# An antibody Fv against an HTH AsnC-type domain-containing protein

The surface that this antibody Fv covered on its target, an HTH AsnC-type domain-containing protein from Sphingomonadales, consisted of a helix and the strands and loops beside it.

Target sequence: MLDAVDRRILNQLRLNARITNTALAREVGLSESACLRRLKIMEKSGVIRGYTAVVAGVDTDEGTVAIVQVELLRQSEEYLSRFEAAMRKHAQIREWYLLTGMGDYLLRVQIADMEDYATFHREVLSRLPGVSRITSSFAMRSHRKA

Starting Fv: VH: QVQLQESGPGLVKPSETLSLTCTVSGFSATNAFVHWVRQAPGKGLEWLGVILEPDFTFYNTPFTSRLTISVDTSKNQFSLKLSSVTAADTAVYYCARHADRAMNHWGQGTLVTVSS VL: EIVLTQSPDFQSVTPKEKVTITCRASQSVGTKLHWYQQKPDQSPKLLIKHATTLQSGIPSRFSGSGSGTDFTLTINSLEAEDAATYYCQQDIIMSITFGQGTKLEIK

Numbering is sequential along each chain; binder residues are marked VH or VL, and unmarked residues belong to the target. The helix presented nonpolar M114, Y117 and A118, with acidic E115 and D116 toward one end and H121 and R122 toward the other. Nearby lay F138 on a strand and M140 in a loop.

All structures and outcomes here were predicted by computation, and real binding may differ. Each round was compared with the parent sequence, meaning the best design up to that point.

## The start of the helix and the loop before it

Round 1 made the replacement VH F33I in CDR-H1, which was computed to be favorable. The phenylalanine had rested against E115 and A118, whereas the isoleucine met M114 and E115. A branched aliphatic side chain may have fitted better against the flexible methionine. This variant became the parent sequence.

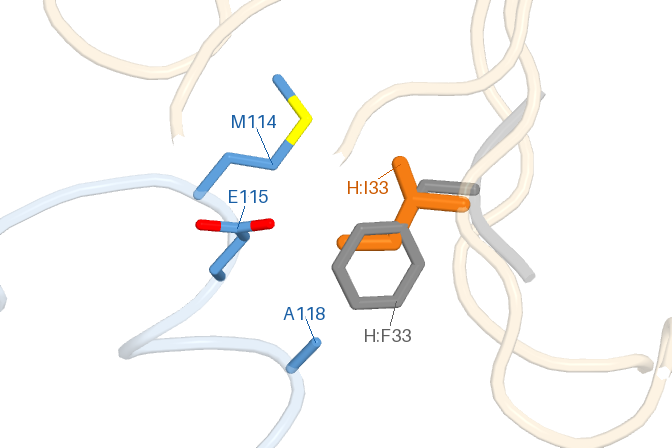
VH F33I beside M114, E115 and A118, with the old side chain in gray, the new one in orange and target residues in blue. These views use one predicted model apiece and draw its polar contacts as dashes; the text goes by what most predictions agree on, which may be fewer bonds.

In round 2, VL K32E in CDR-L1 gave a predicted loss and was discarded. The lysine had donated a hydrogen bond to the backbone of A112 and lain against D113. Glutamate, unable to donate that bond and probably repelled by the acidic loop, held no lasting contact, although VH R101 formed a salt bridge with D113.

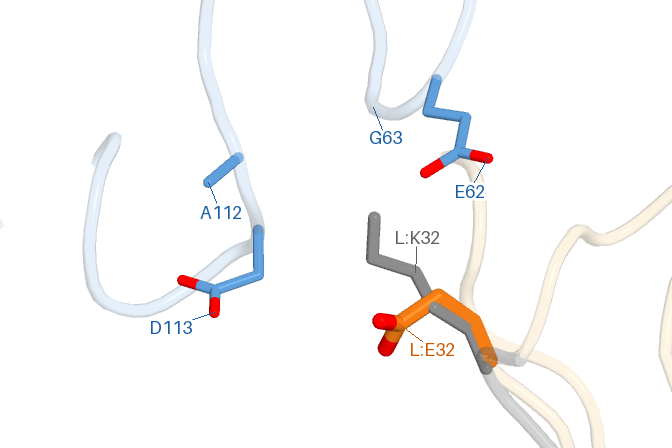
VL K32E near E62, G63, A112 and D113.

## The helix face and the neighboring strands

Round 3 paired VH V50W with VH F56L in CDR-H2, and the variant ranked worse. Tryptophan pressed against M114, which valine had only grazed, and VL I96 also reached M114. Leucine kept the phenylalanine's contact with Y117 but lost H121. More contact with M114 therefore did not ensure improvement, and the pair was set aside.

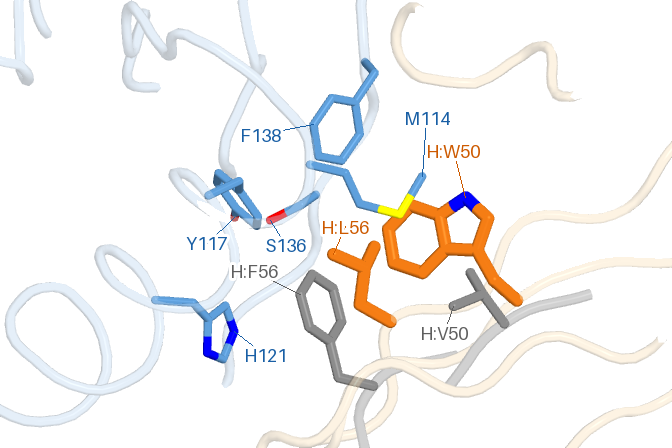
VH V50W and VH F56L with M114, Y117, H121, S136 and F138.

VH F58D in CDR-H2, tried alone in round 4, produced a far poorer predicted binder and was rejected. The ring had leaned on F138, and the variant could not be placed reliably on the target. A likely reason was the cost of burying a charge against an aromatic surface.

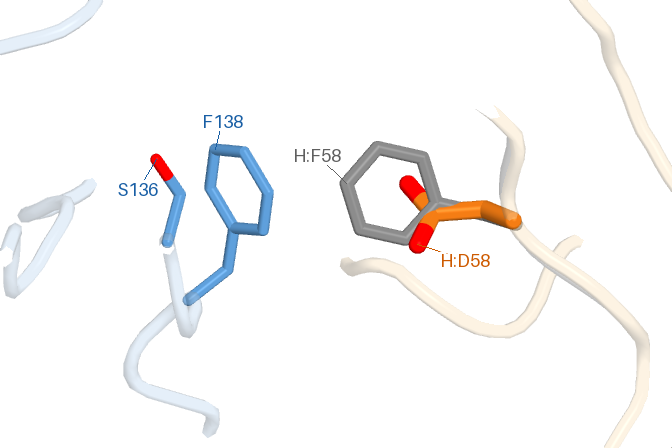
VH F58D near S136 and F138, with the variant superimposed on the earlier design's pose.

Round 5 combined VH F58I with VL I93L and VL S95G in CDR-L3, leaving the ranking essentially unchanged. VH I58 still met F138, suggesting that this contact did not require a ring. VL residue 93 shifted from T64 and F138 to M140, while glycine gave up the serine's contact with M140. Other VH residues picked up A118, H121 and F138, but the parent sequence stood.

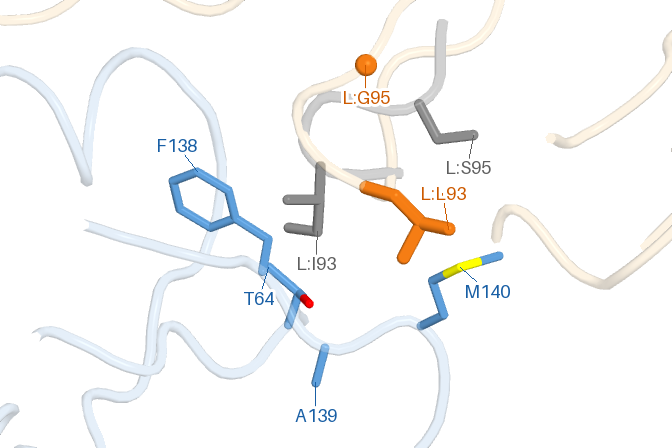
VL I93L and VL S95G beside T64, F138, A139 and M140.

In round 6, VH H35W, VL K32H and VL I93G together brought a large predicted loss. The original residues had touched M114, the A112–D113 loop, and T64 and F138, respectively. With no dependable binding geometry for the variant, the blame could not be apportioned, and none of the three was kept.

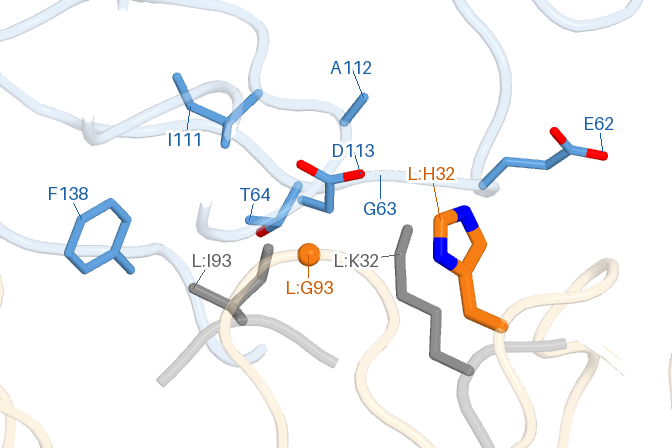
VL I93G and VL K32H near T64, A112, D113, F138 and neighboring residues.

## The charged ends of the helix and the face between them

With VH E53K and VH H98L in round 7, the modelled interaction got weaker. VH E53 had formed a salt bridge with R122, whereas lysine lay against H121. In CDR-H3, leucine preserved the histidine's contacts with M114 and E115, while VH I33 traded M114 for A118. The lost charge pair was a plausible but unisolated cause, and both replacements were dropped.

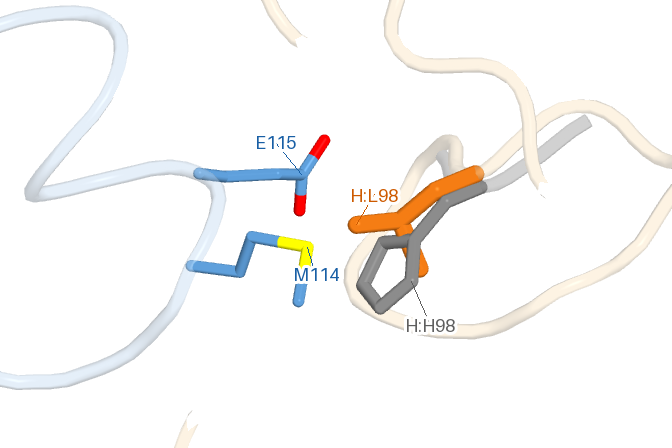
VH H98L beside M114 and E115.

Round 8 introduced VH H98I, VL K32W and VL I93T, ranked far worse, and left the parent sequence in place. These positions had engaged M114 and E115, the preceding loop, and the strands, but the new complex was too uncertain for its contacts to be read. As in round 6, several parts of the interface had been altered at once.

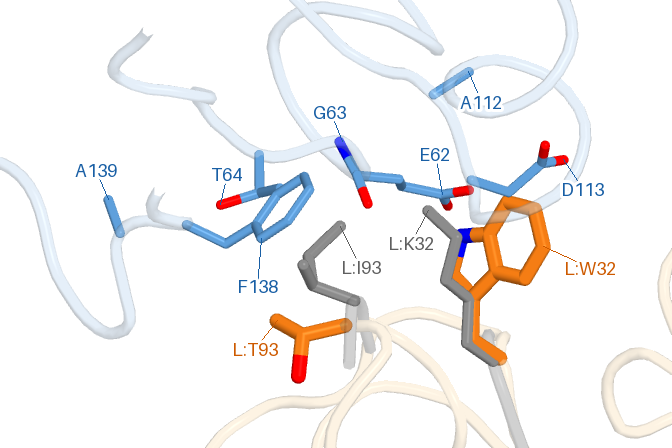
VL I93T and VL K32W near T64, A112, D113 and F138, with the variant overlaid on the earlier design's pose.

Round 9 joined VH F56L to VH D100K for a predicted gain, and both entered the parent sequence. This time leucine retained both Y117 and H121. VH residue 100 still hydrogen-bonded to E115 through its backbone, but a positive side chain probably suited the acidic surroundings better. VH I33 also gained A118, and VH F58 and VL M94 reached Y117. Neither replacement could be credited alone.

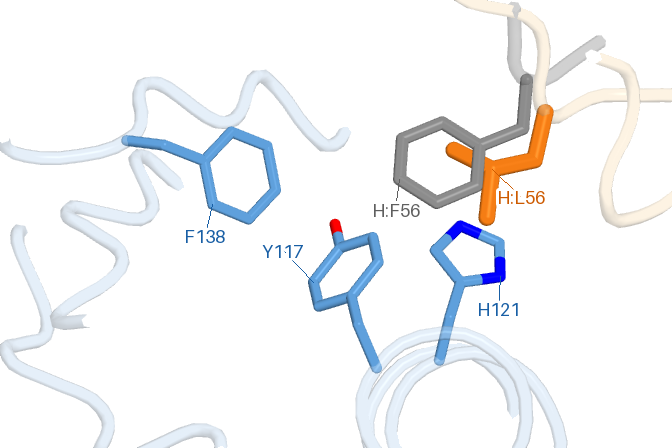
VH F56L with Y117, H121 and F138.

## The hydrophobic patch and its rim

Round 10 tested VH N31D, VL T52S and VL M94G, which together were computed to be neutral and were not retained. Aspartate turned the asparagine's contact with R122 into a salt bridge, while glycine surrendered the methionine's packing against M114, Y117 and F138. VL residue 52 had no stable contact in either form. A gain and a loss may have cancelled.

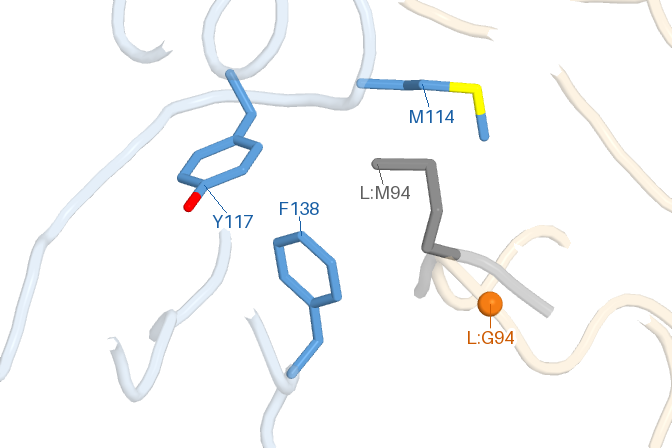
VL M94G beside M114, Y117 and F138.

VL I93L, alone in round 11, ranked about level with the parent sequence, which was kept. Both isomers touched M140, so the position of the branch appeared to matter little.

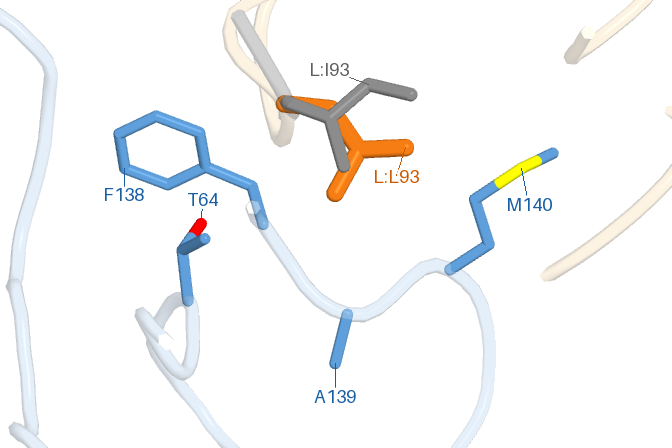
VL I93L near T64, F138, A139 and M140.

In round 12, the reversion VH I33F together with VL M94V was computed to be unfavorable. Phenylalanine kept E115 and A118 but lost M114, and the shorter valine held M114 and F138 without reaching Y117. The result agreed with round 1, although the valine's share was unknown. Neither was carried forward.

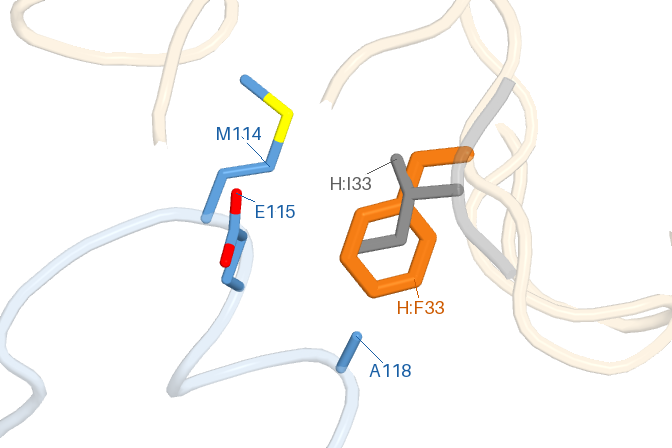
VH I33F with M114, E115 and A118.

Round 13 made VH N31H, VH D55G and VH F58N, yielding a better predicted binder that became the parent sequence. Histidine stayed against R122, and glycine lost only a glancing contact with H121. Asparagine kept F138 but not Y117; being an uncharged counterpart of aspartate, it pointed to charge as the trouble in round 4. Elsewhere, VH R101 gained a salt bridge with D116 and VL S95 met M140, while VL Q27 lost its hydrogen bond to the M140 backbone and VL M94 left Y117. These mixed changes singled out no cause.

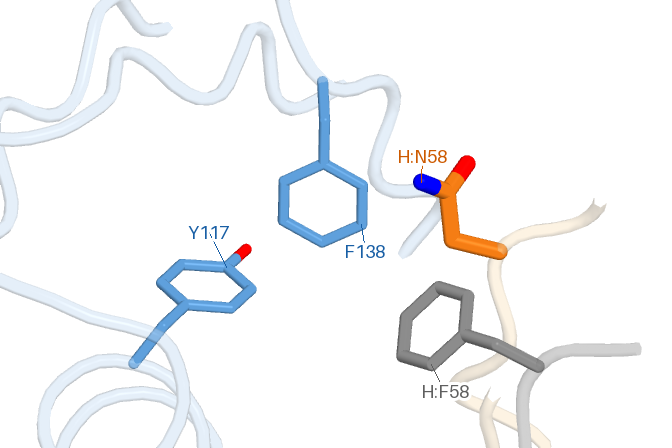
VH F58N beside Y117 and F138.

Round 14 brought VH H31G, VH K100N and VL M94G, and the modelled interaction weakened. VH G31 only brushed R122, and VL G94 lost M114 and F138. Asparagine preserved the backbone hydrogen bond to E115, but the salt bridge from VH R101 to D116 disappeared. New contacts from VL I93 to T64 and M114 apparently did not compensate, and the variant was discarded.

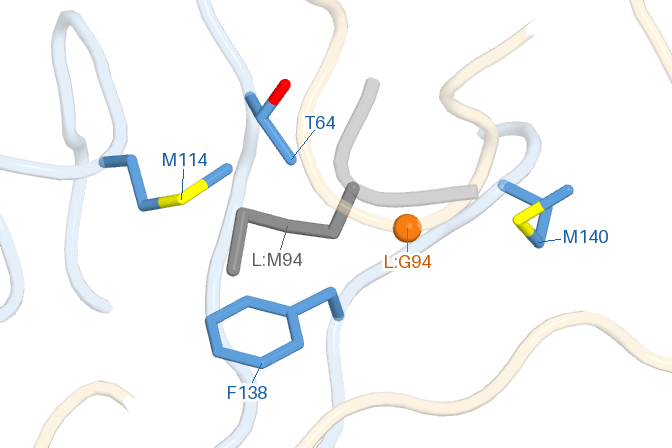
VL M94G near T64, M114, F138 and M140.

## The whole interface

The best design came from round 13 and carried VH N31H, F33I, D55G, F56L, F58N and D100K, with VL unchanged. It ranked far better than the start, and its interface was predicted with confidence.

Final Fv: VH: QVQLQESGPGLVKPSETLSLTCTVSGFSATHAIVHWVRQAPGKGLEWLGVILEPGLTNYNTPFTSRLTISVDTSKNQFSLKLSSVTAADTAVYYCARHAKRAMNHWGQGTLVTVSS VL: EIVLTQSPDFQSVTPKEKVTITCRASQSVGTKLHWYQQKPDQSPKLLIKHATTLQSGIPSRFSGSGSGTDFTLTINSLEAEDAATYYCQQDIIMSITFGQGTKLEIK

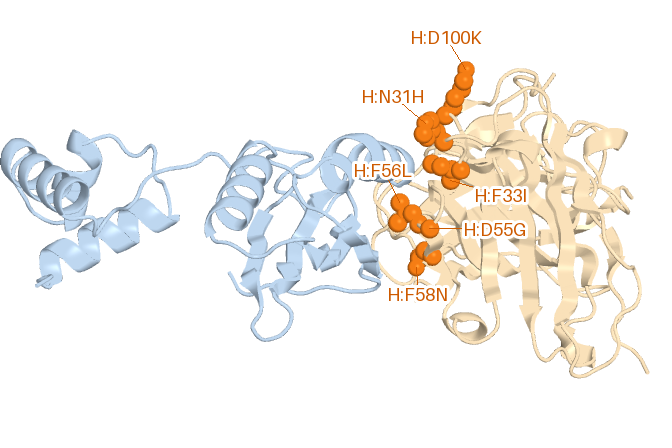
The final complex, with the target in pale blue, the binder in pale orange and side chains that differ from the start as orange spheres.

The predictions favored surrounding M114 with moderately sized side chains: VH I33, H35, V50, L52 and H98, and VL M94. Among these, only the preference for isoleucine over phenylalanine at VH 33 was tested alone. Leucine at VH 56 could cover Y117 and H121, F138 accepted several uncharged residues at VH 58, and M140 accepted isoleucine or leucine at VL 93.

Around this core, the predictions favored complementary polar groups: VH K100 and R101 near the acidic start of the helix, VH E53 opposite R122, and VL K32 as a hydrogen-bond donor to the A112 backbone. They argued against negative charge at VL 32 or VH 58 and, less certainly because the replacements came in groups, against tryptophan beside M114, lysine at VH 53, and changing VL 32 and VL 93 together.